Tuning a nanobody against an archaeal RNA-processing protein

The target is an RNA-processing protein from a Micrarchaeota archaeon, possibly just one domain of it. Its sequence is: MMEMIRIPEERVGELIGEEGKNKKRIEEHFDVKISVKDEGEVTIEGEGADAFFAKDVVHAIGRGFKMGEAVKLFKDNYLFHVIDLRDQFNTDNARKRMKGRVIGEKGKIKTEIEQSTDADLCIYGHTVAIIAPAEMMEFAKEAVFKILDGAPHTTVLNYLKKVRGVKLAIKLKG

The site is a largely helical surface near its C-terminal end. The binder, a nanobody of 114 residues, starts as: QVQLQESGGGLVQAGGSLRLSCAASGSISSDDFMGWYRQAPGKQREFVAISVTRIKAEAGSVKGRFTISRDNAKNTVYLQMNSLEPEDTAVYYCNVNTDDGEYWGQGTQVTVSA

Predicted complex (target, then binder):
Amino acid sequence: MMEMIRIPEERVGELIGEEGKNKKRIEEHFDVKISVKDEGEVTIEGEGADAFFAKDVVHAIGRGFKMGEAVKLFKDNYLFHVIDLRDQFNTDNARKRMKGRVIGEKGKIKTEIEQSTDADLCIYGHTVAIIAPAEMMEFAKEAVFKILDGAPHTTVLNYLKKVRGVKLAIKLKG
Amino acid sequence: QVQLQESGGGLVQAGGSLRLSCAASGSISSDDFMGWYRQAPGKQREFVAISVTRIKAEAGSVKGRFTISRDNAKNTVYLQMNSLEPEDTAVYYCNVNTDDGEYWGQGTQVTVSA
Repeated sequence: MMEMIRIPEERVGELIGEEGKNKKRIEEHFDVKISVKDEGEVTIEGEGADAFFAKDVVHAIGRGFKMGEAVKLFKDNYLFHVIDLRDQFNTDNARKRMKGRVIGEKGKIKTEIEQSTDADLCIYGHTVAIIAPAEMMEFAKEAVFKILDGAPHTTVLNYLKKVRGVKLAIKLKG
Repeated sequence: QVQLQESGGGLVQAGGSLRLSCAASGSISSDDFMGWYRQAPGKQREFVAISVTRIKAEAGSVKGRFTISRDNAKNTVYLQMNSLEPEDTAVYYCNVNTDDGEYWGQGTQVTVSA
């Protein structure tokens, strides 16, 4: 099985890592072969689902996540999702405004989403990307979409308060 | 004020199925959390399932056997319980969590015989 993905050229360094350590770590974990061209073309060769899972890690790095964050996708209970702001906002100013709203003053809104859902959010280029536990991903996505749909931050924070209650109930079952 | 009425409980043999319903009085939006908890005698109330917007989540102990669903037009949440086991015996409570407060139903007894 061969998977192909293009990532921004400026992200190639993070994918490879110092002395190739990041690339090697991904290859060893998923038992895949990763070939990277300077222009950001990435080819991933491996058996069946291994190449698909490795591609998610490469994609996350391309969307601005550091390797330390992207390694969460080594676990089978973590998911990756990309929200492309160009799907809803057709001007640079609108997209810039929405990125600012997702981050919030001093990063407060981003931090509240991350803490309430155990997610990592990365705002990079035209995207808001999410790494989250499978059971929390839809709650994290909903929080971001509420912001993109124009909800006041107070509405989003109230939603997240209830999400924390559900998260706690799910984890206490364990 | 929101009032909740559960129905659909009863006695069923192991392996059987039941469908619980919870109708809410008052104004409920899709953004309000509606769900199910249960409490067996001598035990703490535990989470079973939750519905908010299009999100549905079930406790691990019932995942794959229980399915939550919701009819926003009727302000009603349902719990389809399949492959019931004696350890599922409990009082099942409907819960609604709104910005104005959290509300609980009276409960409906589910008893699963061996």

Both chains are numbered sequentially, without an antibody numbering scheme. All structures and binding effects here are model predictions, and experiments might show something different.

At the start, the binder's F33 lies against target Y159, K162 and V166, with I50 also on V166 and framework F47 on A169 and I170. Binder I55 covers target E138, F139 and E142, T53 meets E142, and N97 touches K162. Binder D99 forms a salt bridge with target K162, and D31 forms one with K146 while sitting near the like-charged E142. Each round alters the template, meaning the best design so far.

In round one, A57V pushes predicted binding upward. The CDR2 alanine has no steady contact, whereas valine reaches target F139, plausibly covering more of that nonpolar ring. Binder F33 gains target V163 and Y37 gains A169, while T53 eases off E142. This variant becomes the template.

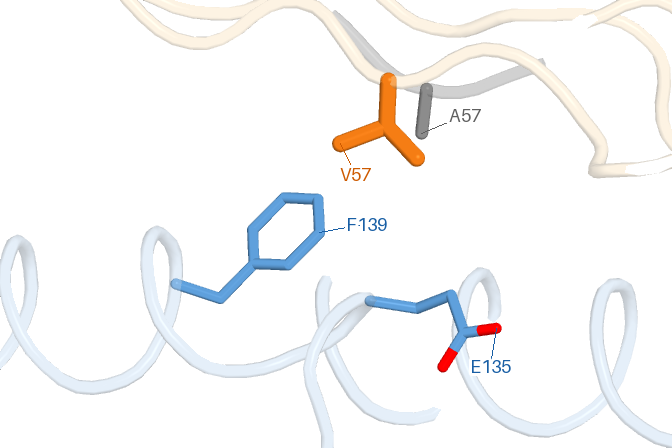
A57V near target E135 and F139, with the old side chain gray, the new one orange and target residues blue. Dashes in these pictures mark polar contacts in a single prediction; the text goes by what most predictions agree on, which may be fewer bonds.

Carrying I28V, the modelled complex in round two appears about as stable as the template. Neither side chain at this CDR1 position makes steady contact with the target, so trimming it probably matters little. The template stays.

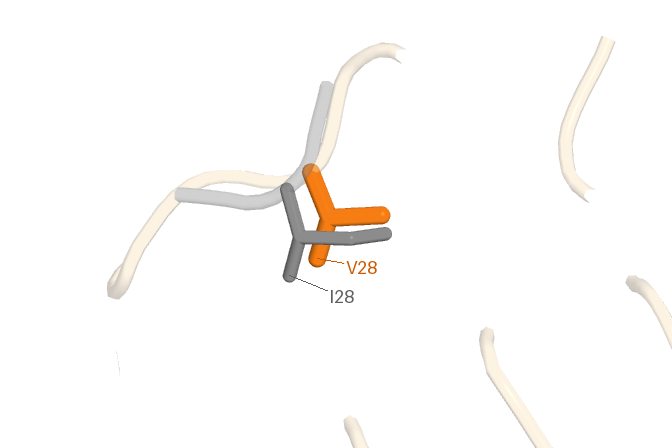
I28V, with no target residue close enough to draw.

Round three tries D99L, which is predicted to underperform the template by a wide margin. Leucine cannot keep the CDR3 aspartate's salt bridge to target K162, and the model finds no reliable placement for the binder. This template may depend on that charge pair, so D99 stays.

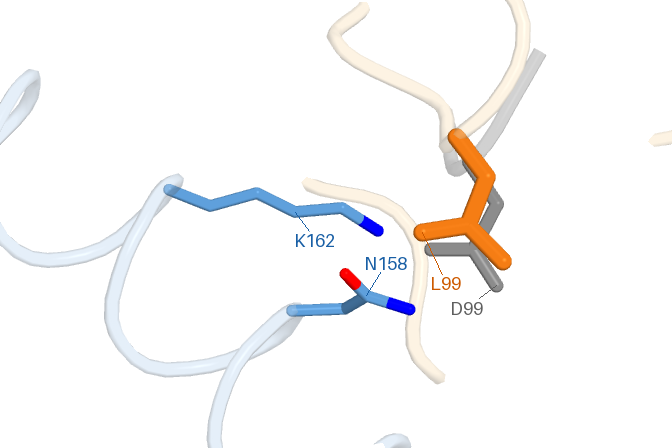
D99L beside target N158 and K162.

In round four, with D100G and E102M, computed affinity declines relative to the template. Neither CDR3 position holds a steady target contact before or after, so the contacts do not explain the decline. Both changes are set aside.

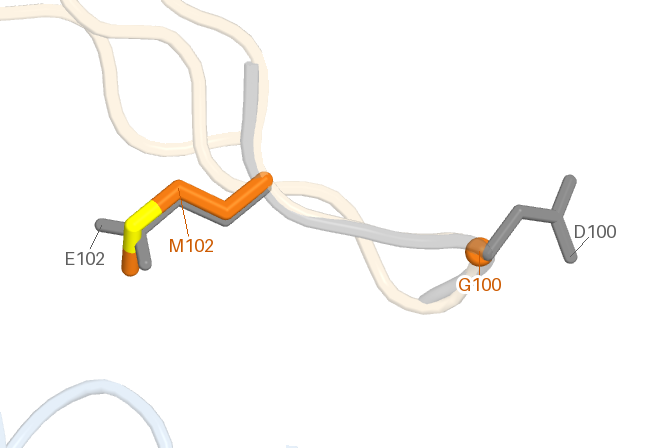
D100G and E102M, with no target residue near enough to show.

When D31F, F33R and I55Y are introduced in round five, the predicted verdict is severe impairment. No trustworthy pose emerges. The set removes D31's salt bridge to target K146, puts a positive charge where F33 lies on Y159, K162, V163 and V166, and enlarges the residue over E138, F139 and E142. Any of these could hurt, and none is kept.

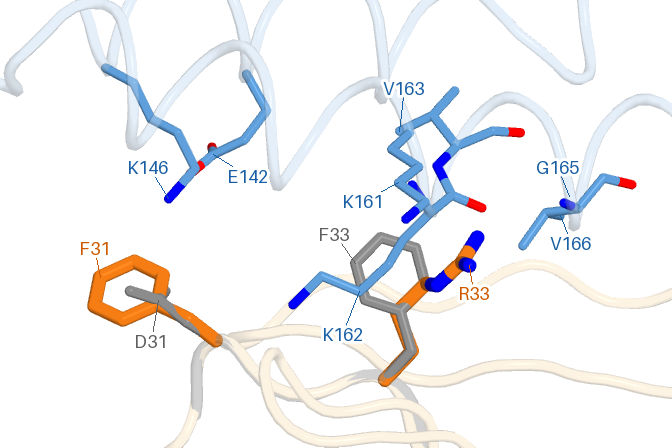
F33R and D31F laid onto the earlier design's pose, among target residues including E142, K146, K162 and V166.

Round six alters the binder by D99L and E102M, and its predicted grip loosens. L99 trades the salt bridge for packing against target N158 and K162, and the previously idle position 102 reaches G165. Binder D32 now pairs with target K162, N97 hydrogen-bonds to that lysine's backbone, and V57 touches E135. Unlike D99L alone, this variant has a defined pose, but added contacts do not guarantee a better design. The template stands.

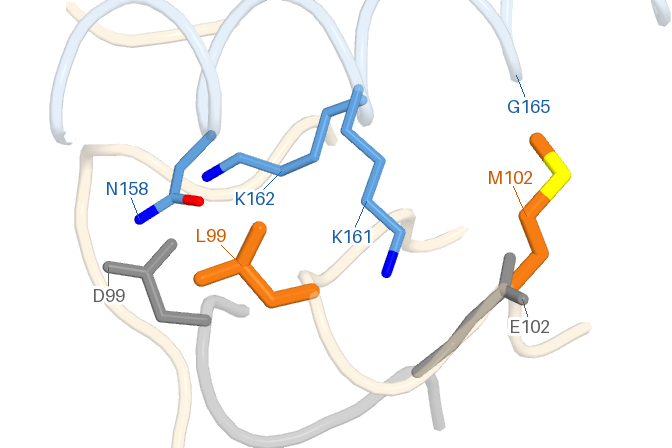
D99L and E102M with target N158, K161, K162 and G165.

In round seven, T53A, A59M and T98K together leave predicted binding about where it was. Binder positions 53 and 98 only graze target E142 and K162, respectively, before and after. M59 in CDR2 newly reaches target K173, with no evident net benefit. The set is not adopted.

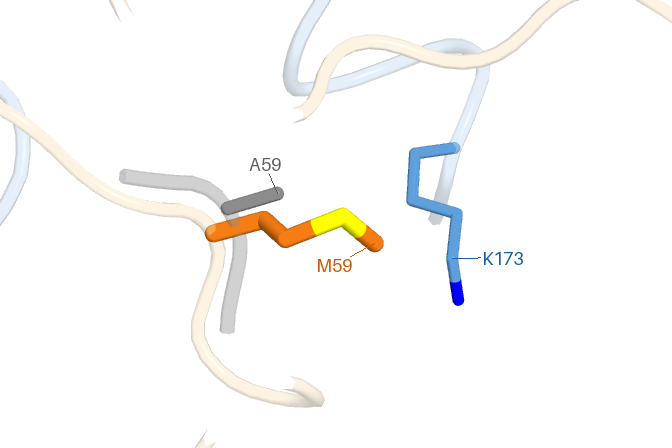
A59M next to target K173.

With N97Y in round eight, the computed complex looks as stable as the template. The larger CDR3 side chain keeps target K162 and extends to G165. Binder D32 forms a salt bridge with target K162, V52 meets F139 and T53 settles on E142. The contacts do not explain why this brings no gain, and N97 remains.

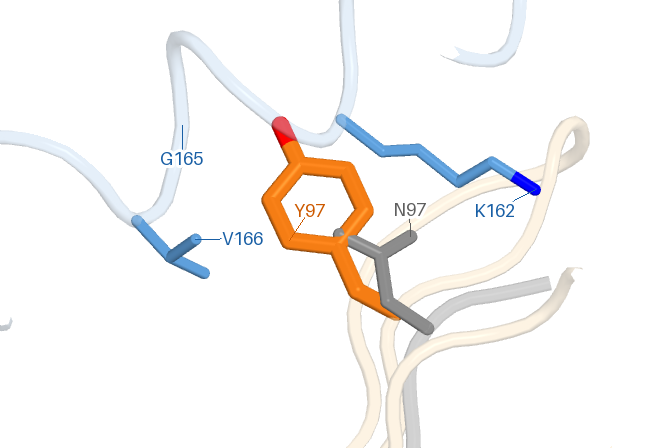
N97Y alongside target K162, G165 and V166.

Round nine's set, I50W, R54H and N97Q, falls far behind the template in prediction. The binder can no longer be placed with confidence. In the template, I50 rests on target V166, N97 touches K162 and R54 has no steady partner. Tryptophan may be too bulky at 50, though that change is not tested alone. All three are dropped.

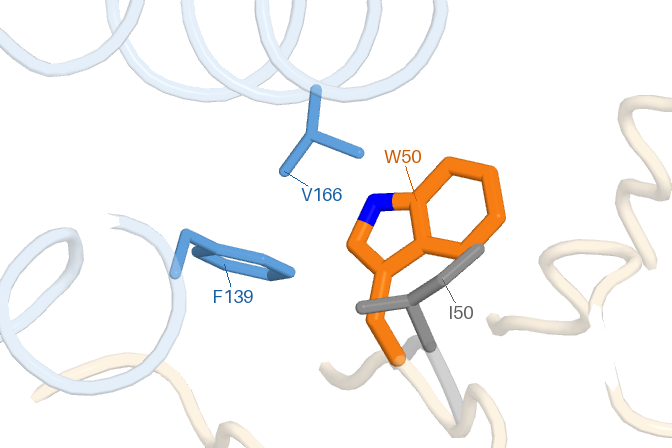
I50W near target F139 and V166.

In round ten, the computed affinity of the F33Y, I50A and D99E variant drops steeply. Again no pose is reliable. The changes add a hydroxyl beside target V163 and V166, shrink the side chain covering V166, and lengthen the acid that pairs with K162. Even modest changes may be risky when several contacts are disturbed at once. The template is unchanged.

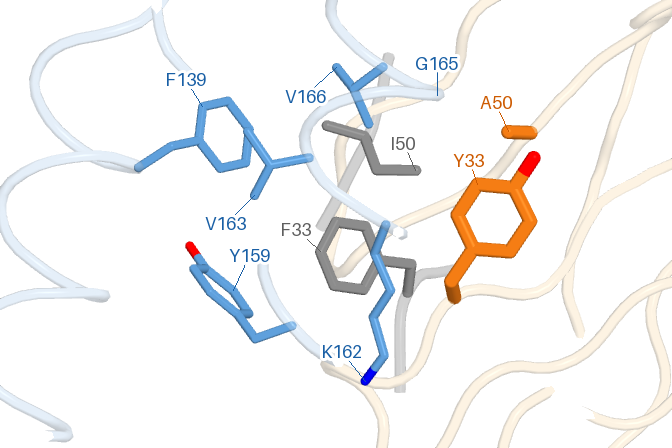
F33Y and I50A among target F139, Y159, K162, V163, G165 and V166.

If I55L is introduced, as in round eleven, binding is expected to suffer. Leucine touches the same target residues as isoleucine: E138, F139 and E142. Binder D32 even gains a salt bridge to target K162, and F47 reaches V166. The contacts leave the loss unexplained, although isoleucine's branch near the backbone may fit this CDR2 spot better. I55 is retained.

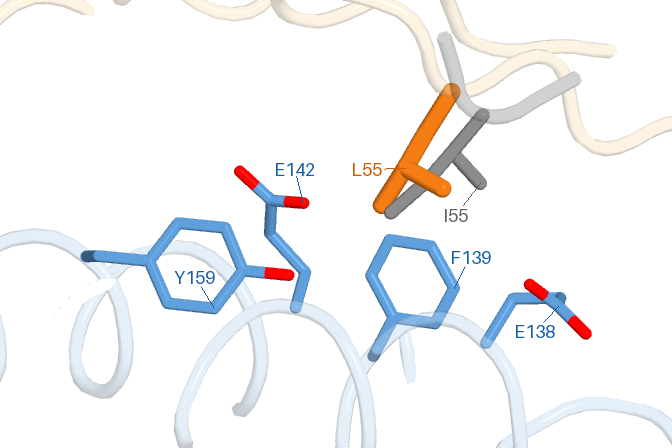
I55L against target E138, F139, E142 and Y159.

Round twelve changes the binder by N97D, and its modelled grip stays much as it was. Aspartate lies against target K162 as asparagine does, without forming a salt bridge, and binder V52 picks up F139. Placing an acid beside a lysine does not ensure a charge pair. The change is not carried forward.

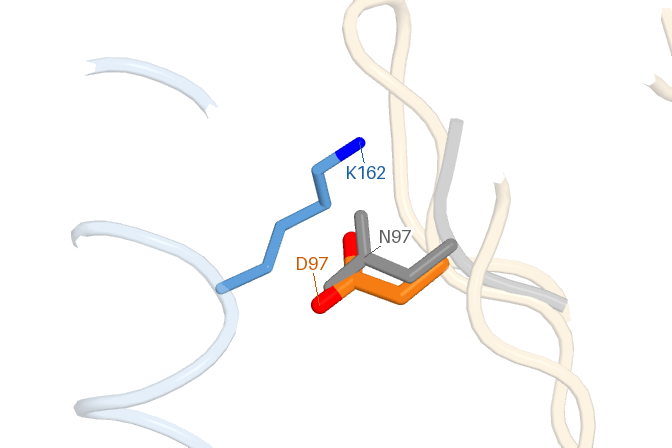
N97D beside target K162.

In round thirteen, D31S, N97V and E102M push predicted binding sharply upward. The pose shifts, and S31 gives up the salt bridge to target K146 for hydrogen bonds to K162, including through its backbone. V97 extends the contact at K162 to G165 and V166, while M102 goes from no steady contact to covering G165, L168 and A169. Binder D32 pairs with target K162, Y37 reaches I170 and Q44 meets K173, though I55 leaves E138.

Glycine and alanine leave a shallow surface on the target helix, which nonpolar side chains plausibly cover well. Still, the credit belongs to the set, especially as E102M also appears in two weaker variants. This design becomes the template.

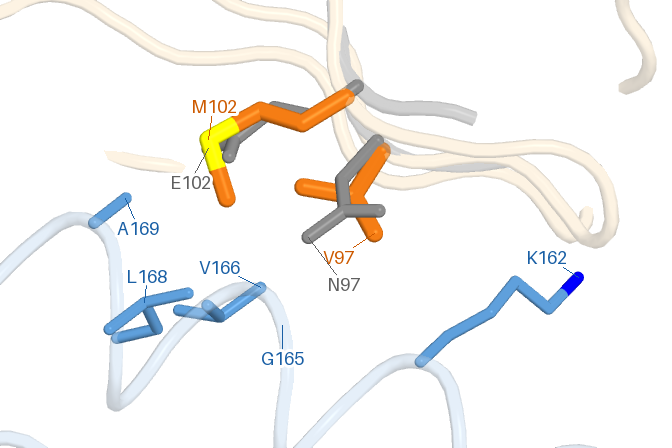
N97V and E102M with target K162, G165, V166, L168 and A169, the old binder laid onto the new pose.

Carrying D99L and D100G, the modelled complex in round fourteen appears more stable than the template. L99 exchanges its salt bridge for packing on target N158, K161 and K162, and position 100 still has no steady contact. Leucine can lie along the hydrocarbon stems of lysines, and binder S31 and D32 already supply polar partners for K162. D32 alone does not suffice in round six, so the wider context, including the shifted pose and G100, probably matters. Both changes enter the template.

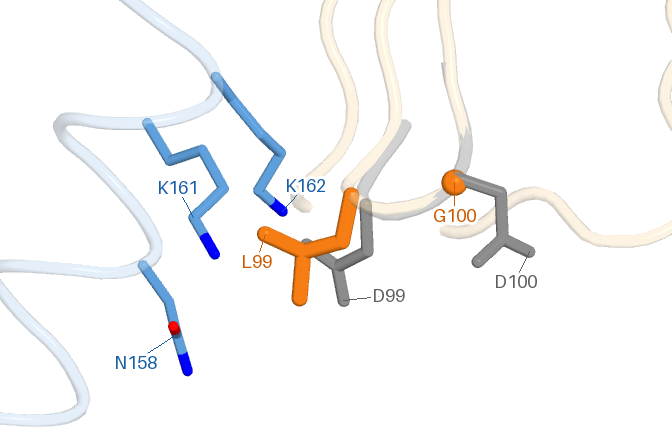
D99L and D100G near target N158, K161 and K162.

Round fifteen pairs D32E with L99T, and the variant is predicted to underperform the template. E32 preserves CDR1's salt bridge to target K162. T99 still touches K162 and makes a backbone hydrogen bond with K161, but loses leucine's packing on N158 and K161. Either the smaller nonpolar surface or the longer acid could be responsible, and neither is kept.

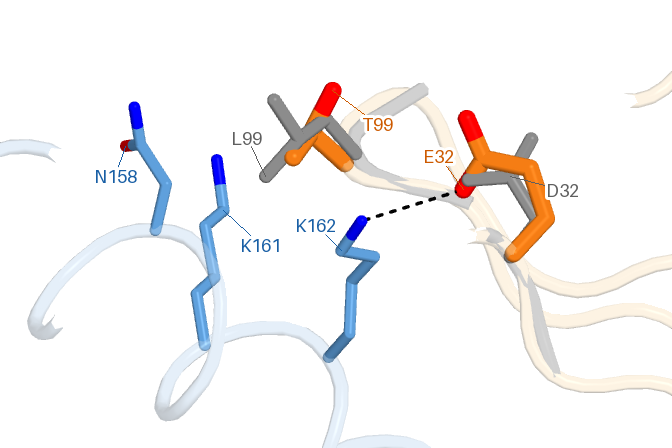
L99T and D32E with target N158, K161 and K162.

The best design overall comes from round fourteen and carries D31S, A57V, N97V, D99L, D100G and E102M. It is predicted to bind far better than the start, with a confidently modelled interface. Its sequence is: QVQLQESGGGLVQAGGSLRLSCAASGSISSSDFMGWYRQAPGKQREFVAISVTRIKVEAGSVKGRFTISRDNAKNTVYLQMNSLEPEDTAVYYCNVVTLGGMYWGQGTQVTVSA

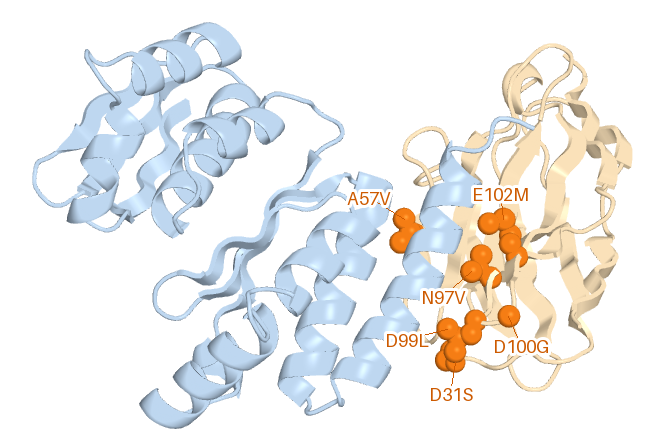
The final complex, with the target pale blue, the binder pale orange and side chains that differ from the start as orange spheres.

The predictions favor a binder that covers the target's nonpolar patch at F139, Y159, V163 and V166, using an aromatic F33 and branched aliphatic residues at 50, 55 and 57. Along the target helix from N158 to A169, they favor nonpolar V97, L99 and M102, in combination with polar S31 and acidic D32 engaging K162. The framework completes the interface: binder Y37, F47 and W104 rest around target A169 and I170, Q44 touches K173, and R45 makes a backbone-to-backbone hydrogen bond with it.

The predictions disfavor leucine at binder position 55, removing D99's charge without the accompanying changes, and the combined swap to E32 and T99. They also counsel caution with charge or altered size at 33 and 50, although those changes are seen only in groups.